A protein face rich in exposed aromatic rings poses an awkward problem: a binder has to cover broad, greasy surfaces while also accommodating the charged side chains and polar backbone around them. That was the situation on this bacterial DUF1905 domain-containing protein, and the binder was a nanobody (VHH). Everything I say about structures and binding comes from computed predictions, with nothing measured.

Target sequence: MFEADLVRWPGESAWVFAPVPAEHAPERAGAFGRVPVTATVDGTRWATSVWRDKEAGWLLAVPKRIRAGKDHGDVVRVEVEVDPSRLGT

Starting nanobody: QVQLAESGGGLVQPGGSLRLSCSASGGFDNLIMNGWYRQAPGKQRELVASIFSMINTTTNYADSVKGRFTISRDNVEKRVYLEMNNLKPEDTAVYYCNAVDAIGAYWGQGTQVTVSS

Predicted starting complex, target first:
Amino acid sequence: MFEADLVRWPGESAWVFAPVPAEHAPERAGAFGRVPVTATVDGTRWATSVWRDKEAGWLLAVPKRIRAGKDHGDVVRVEVEVDPSRLGT
Amino acid sequence: QVQLAESGGGLVQPGGSLRLSCSASGGFDNLIMNGWYRQAPGKQRELVASIFSMINTTTNYADSVKGRFTISRDNVEKRVYLEMNNLKPEDTAVYYCNAVDAIGAYWGQGTQVTVSS
Repeated sequence: MFEADLVRWPGESAWVFAPVPAEHAPERAGAFGRVPVTATVDGTRWATSVWRDKEAGWLLAVPKRIRAGKDHGDVVRVEVEVDPSRLGT
Repeated sequence: QVQLAESGGGLVQPGGSLRLSCSASGGFDNLIMNGWYRQAPGKQRELVASIFSMINTTTNYADSVKGRFTISRDNVEKRVYLEMNNLKPEDTAVYYCNAVDAIGAYWGQGTQVTVSS
């Protein structure tokens, strides 16, 4: 469990991210910097992935339906658990 | 559920070029990562190229295709492309597009590329 400030990065993407601290992130990324996880944000659990960005570190994209009106600068409570059943997909 | 469709495969001479295209049946704007894989007869499916479009666009290529293949994403046409130049007989395979959104991963049905004299 950790708290994250949601970030909307400048650029062409409409995504809002929760940065994942290294101590709560996977130890290694997959071939594409992707690790499948089960994420929980503010109590809502879903299957997704975390992504390793060279500059921003580990990121969890938080869909609009999950963040329930929260946006850039809002705080969410996050859990991330690697999903071994989806590794190598 | 996203469905992917490939096009642009065919028969080409060594040294030739092809452009593969991949489209999605909705949800294109939600796709975070797109890729192309290939499978030749009797071989395992292998990654060819990927494009990651979360914060910045980042590309990755198999060593065997670096400098010859280019993956790109066109948000206006809502397509992902694989430009294949200087094609060689060893590039002969079925090419599959792949995509990942925040929820799941999706695969196309494949398009045949044959490089032969």

Numbering runs sequentially along each chain, with no antibody scheme applied. In the starting model, the binder's CDR1 residues I32 and M33 lay against target W15, F32 and W51, and its framework also touched target F32. CDR2 reached target W9, F17 and W51, among others, while CDR3 ran past target R34, T48 and P63. Each variant was built on, and compared with, the best design so far, which I call the working design.

Within the binder, the I32T+S53R+A102G change decreased its predicted affinity for the target. Binder I32 had rested against target W15 and W51, and binder A102 against target W15 and P63, whereas binder S53 only grazed target S13. The variant had no reliable pose. Losing nonpolar surface beside the tryptophans was a plausible cost, but the three replacements could not be separated.

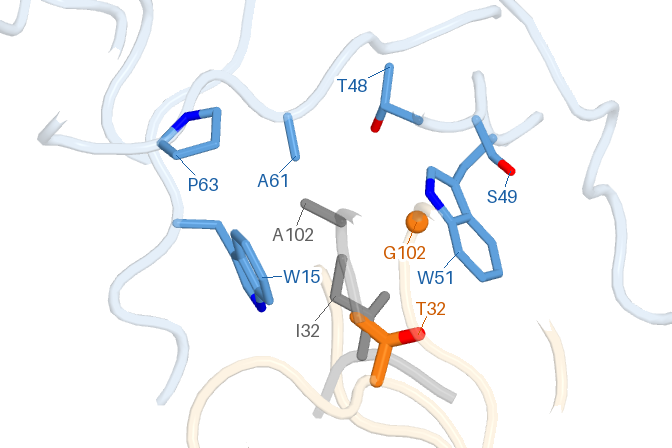
A102G and I32T near target W15, W51 and P63, with old side chains in gray, new ones in orange and target residues in blue. Dashes in these pictures mark polar contacts in a single prediction; the text counts only contacts that most of the models share.

A102M+I103T in the binder was expected to lower affinity for the target. A long, flexible side chain replaced the alanine beside target W15, and a more polar one replaced an isoleucine that had only brushed target A47, T48 and R65. The model could not place this variant confidently, so the cause stayed open.

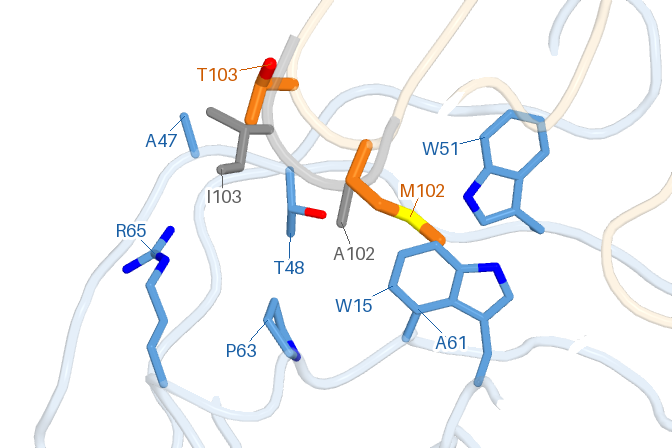
A102M and I103T with target W15, A47, T48 and P63.

The modelled outcome of S53P+I103S for engagement of the target was a loss. Neither original residue had made much contact, and no dependable pose emerged, so the contacts did not explain it. Proline could have strained CDR2, or serine could have been too polar for its CDR3 position.

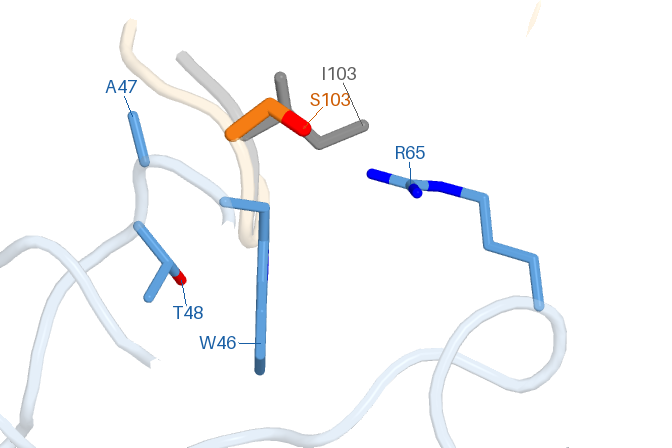
I103S beside target A47, T48 and R65.

The way I saw the prediction, I55L+A102P was a non-event for binding. Binder I55 had touched target W9, D53 and L59, and both replacements kept their positions nonpolar. The pose was uncertain, though, so I would not read much tolerance into the tie. The pair was not kept.

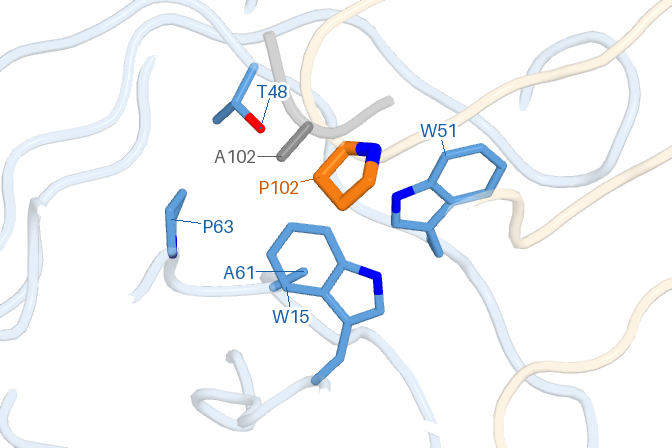
A102P near target W15, T48 and P63.

The likely effect of N30H+A102V+I103G was weaker predicted binding. Binder N30 had only skimmed target W15. In CDR3, valine added a branch close to the backbone, and glycine removed the neighboring side chain altogether. Either might have unsettled the loop, but there was no trustworthy pose to check.

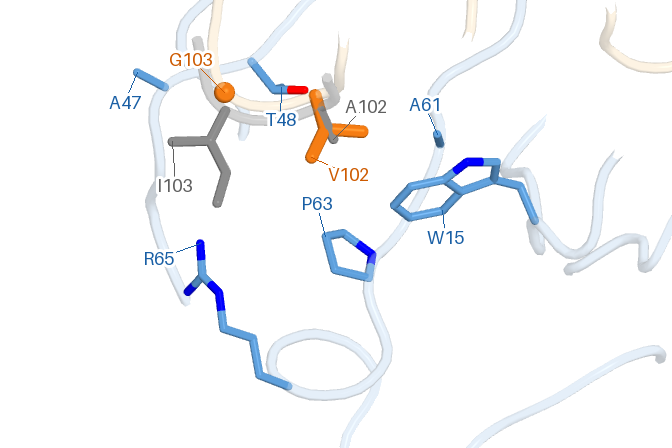
A102V and I103G with target W15, A47, T48 and P63.

When M33V was introduced into the binder, binding to the target was predicted to improve. The methionine had touched target F32 and W51, while valine kept only F32. The backbone of binder A102 gained a hydrogen bond to target S49, although that residue lost contact with target W15 and binder L47 lost target F32. I inferred that the shorter side chain let the nanobody settle differently, with CDR3 better aligned to the target strand. This became the working design.

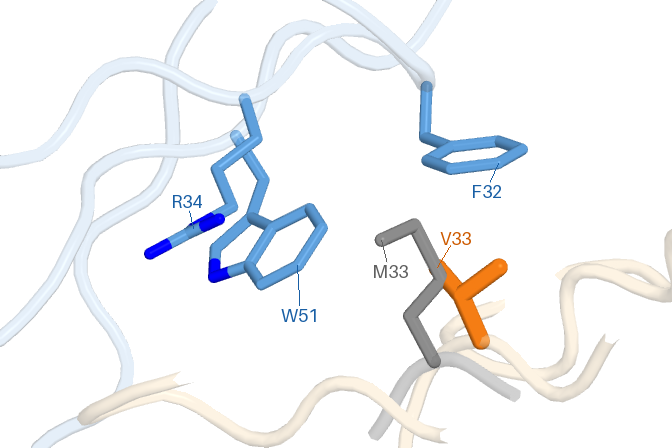
M33V among target F32, R34 and W51.

The D101F change decreased the binder's computed affinity. The aspartate had made only glancing contact with target R34 and W51, and the phenylalanine variant could not be posed with confidence. The contacts offered little explanation, though an acid might have helped through the shape of the loop or a longer-range attraction to the arginine.

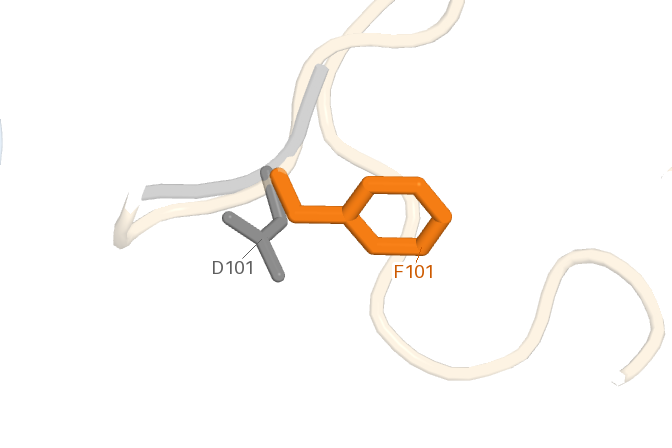
D101F, with no target residue close enough to be drawn.

M54V+V100Q was expected to lower affinity. Binder M54 had lain against target F17 and W51, and binder V100 against target R34. Valine may have been too short to span the two rings, and glutamine put a polar group where a nonpolar one had been. With no credible pose, I could not tell which mattered.

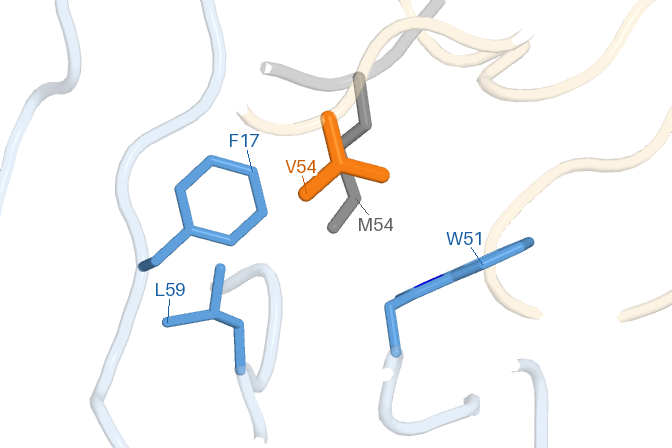
M54V with target F17, W51 and L59.

For D101E+A102H, the computed outcome was essentially no change. Glutamate preserved the charge and the marginal contacts of binder D101. Histidine added contact with target W15 and T48 and retained the backbone hydrogen bonding to target S49. Elsewhere, binder V100 picked up target F32 and binder N30 lost target W15. Position 102 apparently had room for a larger side chain, but the pair was not carried forward.

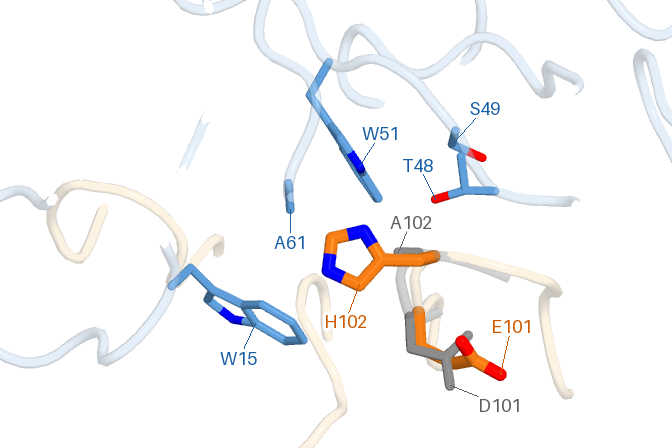
A102H and D101E with target W15, T48, S49 and W51.

As I read the model, I32L+D101V was a large loss for binding, and it left no convincing pose. Leucine shifted the branch point of the side chain that had fitted against target W15 and W51, while valine removed the CDR3 acid. Altered shape and lost charge were both candidates.

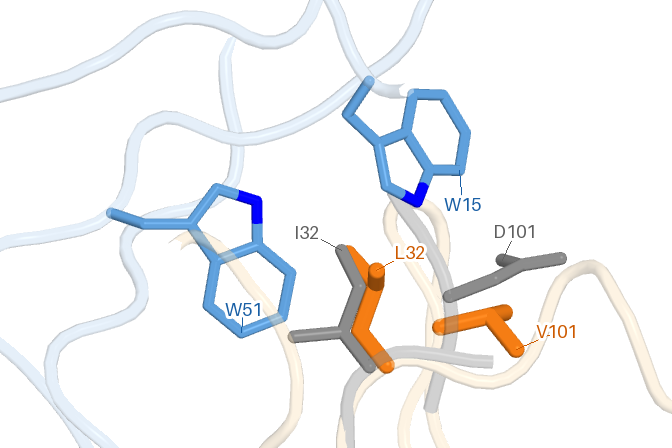
I32L and D101V with target W15 and W51.

The likely effect of S50L was that binding became neither stronger nor weaker. Serine had only just reached target F32, whereas leucine sat properly against the ring. That extra nonpolar contact brought no predicted benefit, so the working design kept serine.

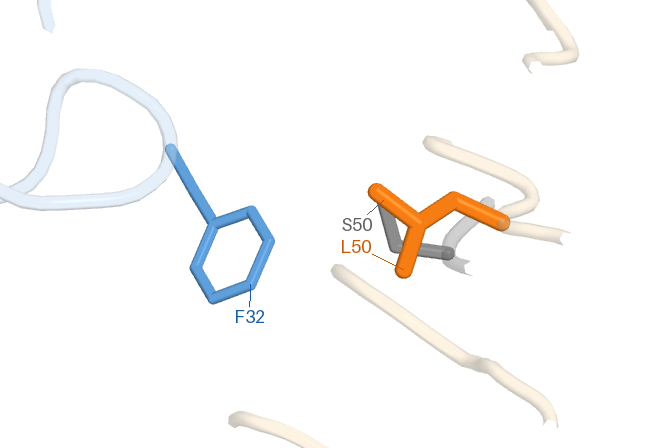
S50L next to target F32.

With N56R in the binder, modelled binding improved. Asparagine had had no steady partner, but arginine formed salt bridges with target D53 and E55. Its long side chain and spread-out positive charge suited two neighboring carboxylates on a loop. As a lone replacement it could take the credit, and it joined the working design.

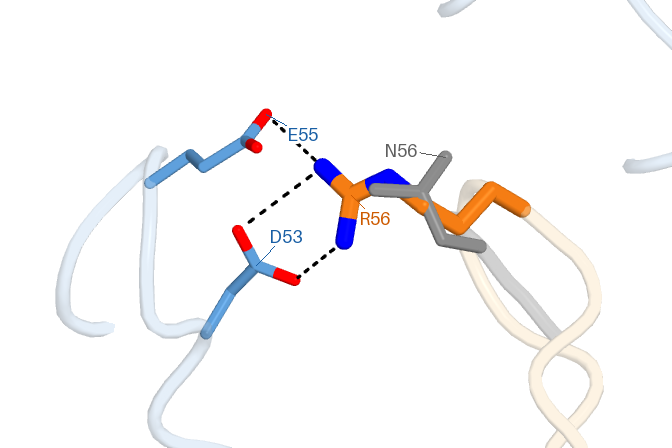
N56R with target D53 and E55.

The M54L+A102L change greatly increased the binder's predicted affinity. Binder L54 retained the contacts with target F17 and W51 and the backbone hydrogen bond to target S13. Binder A102, which by then touched target T48, gave way to a leucine that reached target W15 and A61 and paired backbone to backbone with target S49. Binder S50 also settled against target F32, and the backbone of binder I103 gained a hydrogen bond to target R34.

My inference was that leucine filled a nonpolar space beside the strand, though the less flexible side chain at binder position 54 could also have contributed. Both replacements were kept.

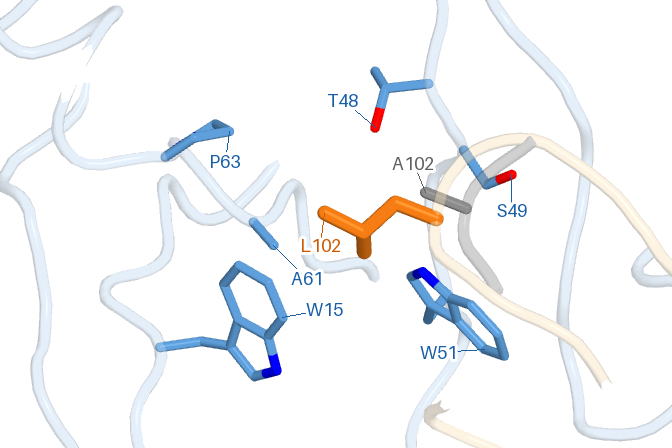
A102L with target W15, S49 and A61.

V33A was expected to lower affinity. In the working design at this stage, binder V33 touched both target F32 and W51, and alanine reached only F32. Binder V100 gained contact with both rings, evidently without making up the difference. Since valine had also beaten methionine, the position seemed to want an intermediate size, and valine stayed.

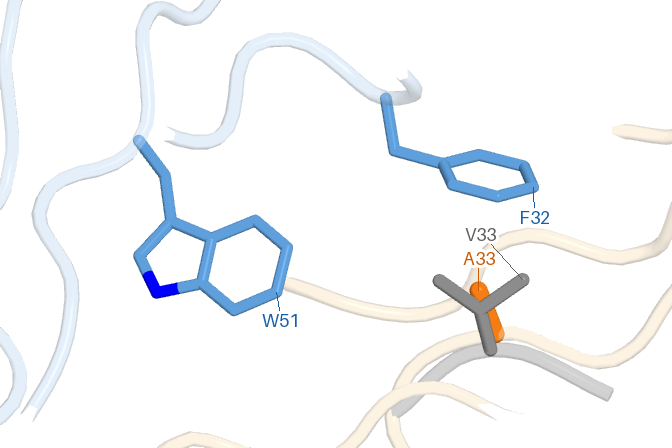
V33A with target F32 and W51.

The predicted outcome of D101V, now on its own, was a loss. Valine remained as marginal to target R34 and W51 as aspartate had been, but the backbone hydrogen bond from binder I103 to target R34 disappeared. This suggested that the acid helped hold CDR3 or the arginine in position, which also fitted the setback with phenylalanine and the tie in the variant containing glutamate.

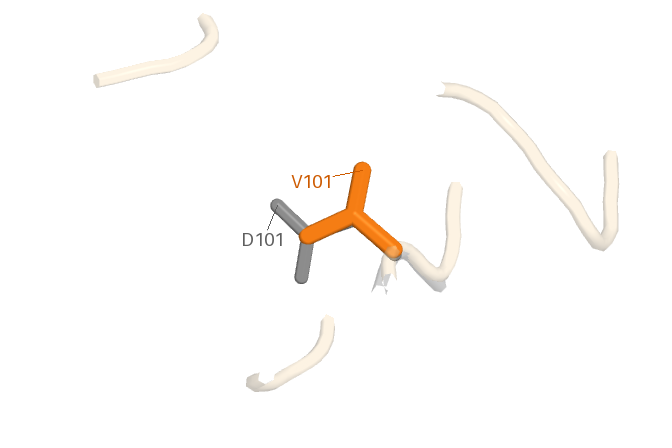
D101V, with no target residue near enough to appear.

To my eye, I55V+I103A+G104Y was a computed gain for binding. Binder V55 kept the contacts with target W9 and F17 and gave up the one with target D53. Binder A103 preserved the backbone hydrogen bonds to target R34 and R86 and came up against target A47 and T48. Binder G104 had hardly reached target R34, whereas the tyrosine lay against target R86, the kind of pairing in which a ring can interact favorably with a positive charge. No replacement was isolated, and all three entered the working design.

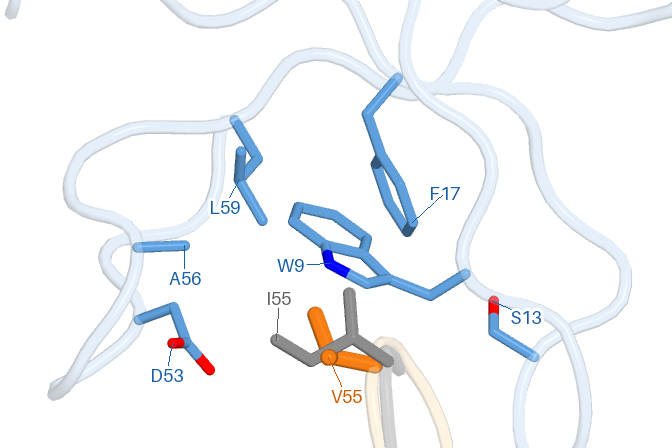
I55V with target W9, F17 and D53.

The likely effect of F52P+A103L was much weaker predicted binding. Proline removed a binder ring that had contacted target F32 and W51, and it also constrained the backbone. Leucine put bulk back where alanine had sat close to target A47 and T48. Either could have been disruptive, and the pose was too uncertain to decide.

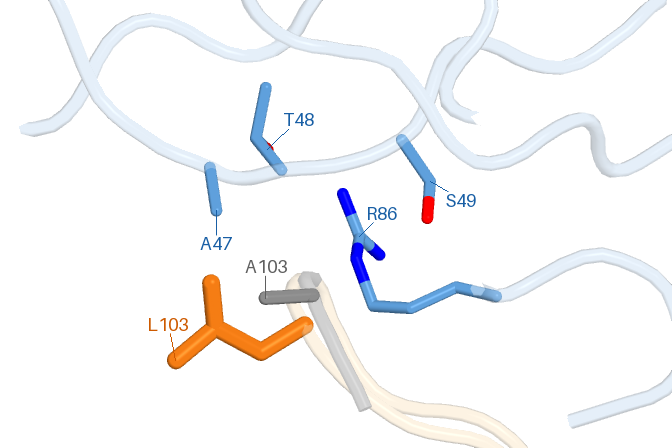
A103L near target A47, T48 and R86.

Once S50N was introduced, binding was predicted to weaken. Asparagine still touched target F32, but binder V33 lost its contact with target W51. Leucine had been tolerated here in an earlier working design, so I suspected that the polar amide beside the ring was more to blame than size alone.

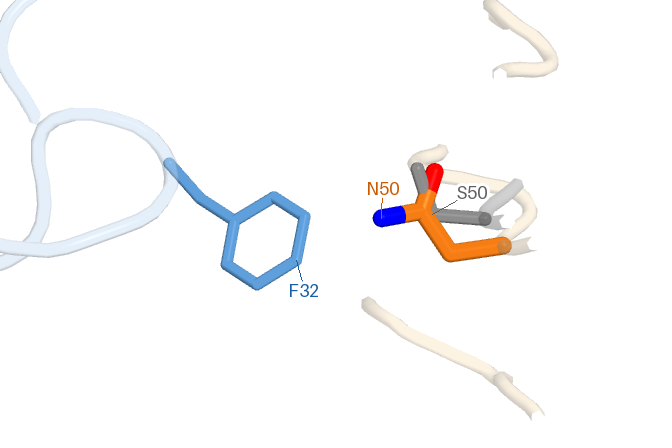
S50N beside target F32.

The S50M+R56N+L102S change sharply decreased the binder's computed affinity. Methionine maintained contact with target F32, but asparagine gave up the salt bridges to target D53 and E55, undoing an established gain. Serine kept the backbone hydrogen bonds to target S49 while losing target W15 and A61, and binder A103 lost target T48. The backbone pairing was apparently not enough to offset these losses.

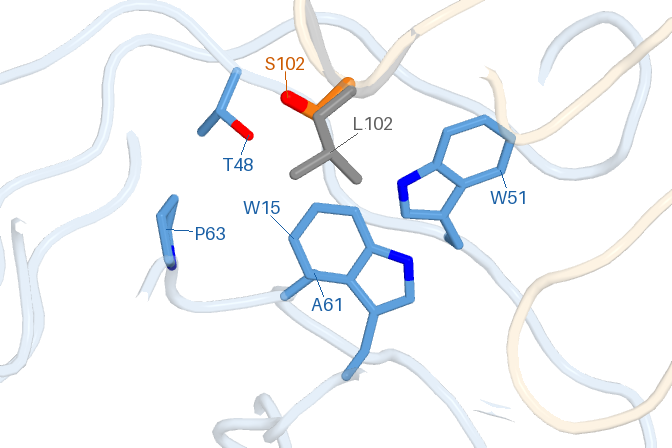
L102S with target W15, T48 and A61.

The best design overall was therefore the one carrying M33V+M54L+I55V+N56R+A102L+I103A+G104Y. It was predicted to bind far better than the starting nanobody, with a confidently modelled interface that also included a hydrogen bond from binder T57 to target E12 and a contact between binder A105 and target T89.

Final nanobody: QVQLAESGGGLVQPGGSLRLSCSASGGFDNLIVNGWYRQAPGKQRELVASIFSLVRTTTNYADSVKGRFTISRDNVEKRVYLEMNNLKPEDTAVYYCNAVDLAYAYWGQGTQVTVSS

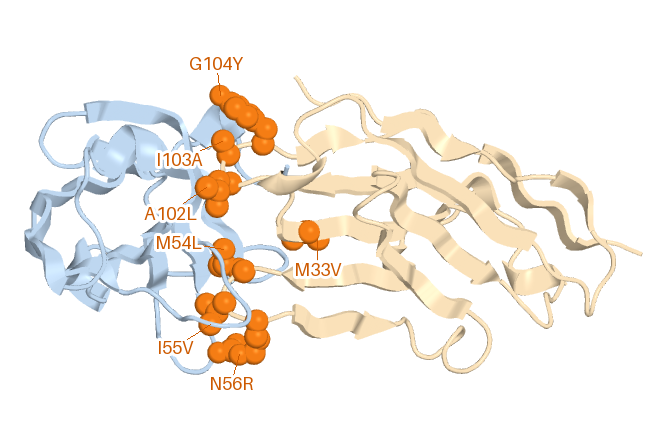
The whole final complex, with the target in pale blue, the binder in pale orange and the side chains that differ from the start as orange spheres.

Taken together, the predictions favored well-fitted nonpolar side chains over the target's rings. Binder I32, V33 and F52 covered target W15, F32 and W51, and binder L54 and V55 extended that cover to target F17 and W9. At the edge of this patch, target D53 and E55 favored a positive partner, supplied by binder R56. Along the strand, the best models paired the backbone of binder L102 with target S49 and laid its side chain against target W15 and A61. A small binder A103 and an aromatic Y104 met target T48 and R86, although the support for these, as for L54, V55 and L102, came only from combined replacements.

The clearest things to avoid in the binder, by these predictions, were methionine or alanine at position 33, asparagine at 50 or 56, and a hydrophobic residue in place of the acid at 101, even though that acid made so little contact. More tentatively, I would also leave I32 and F52 alone, and avoid both shrinking L102 and enlarging A103.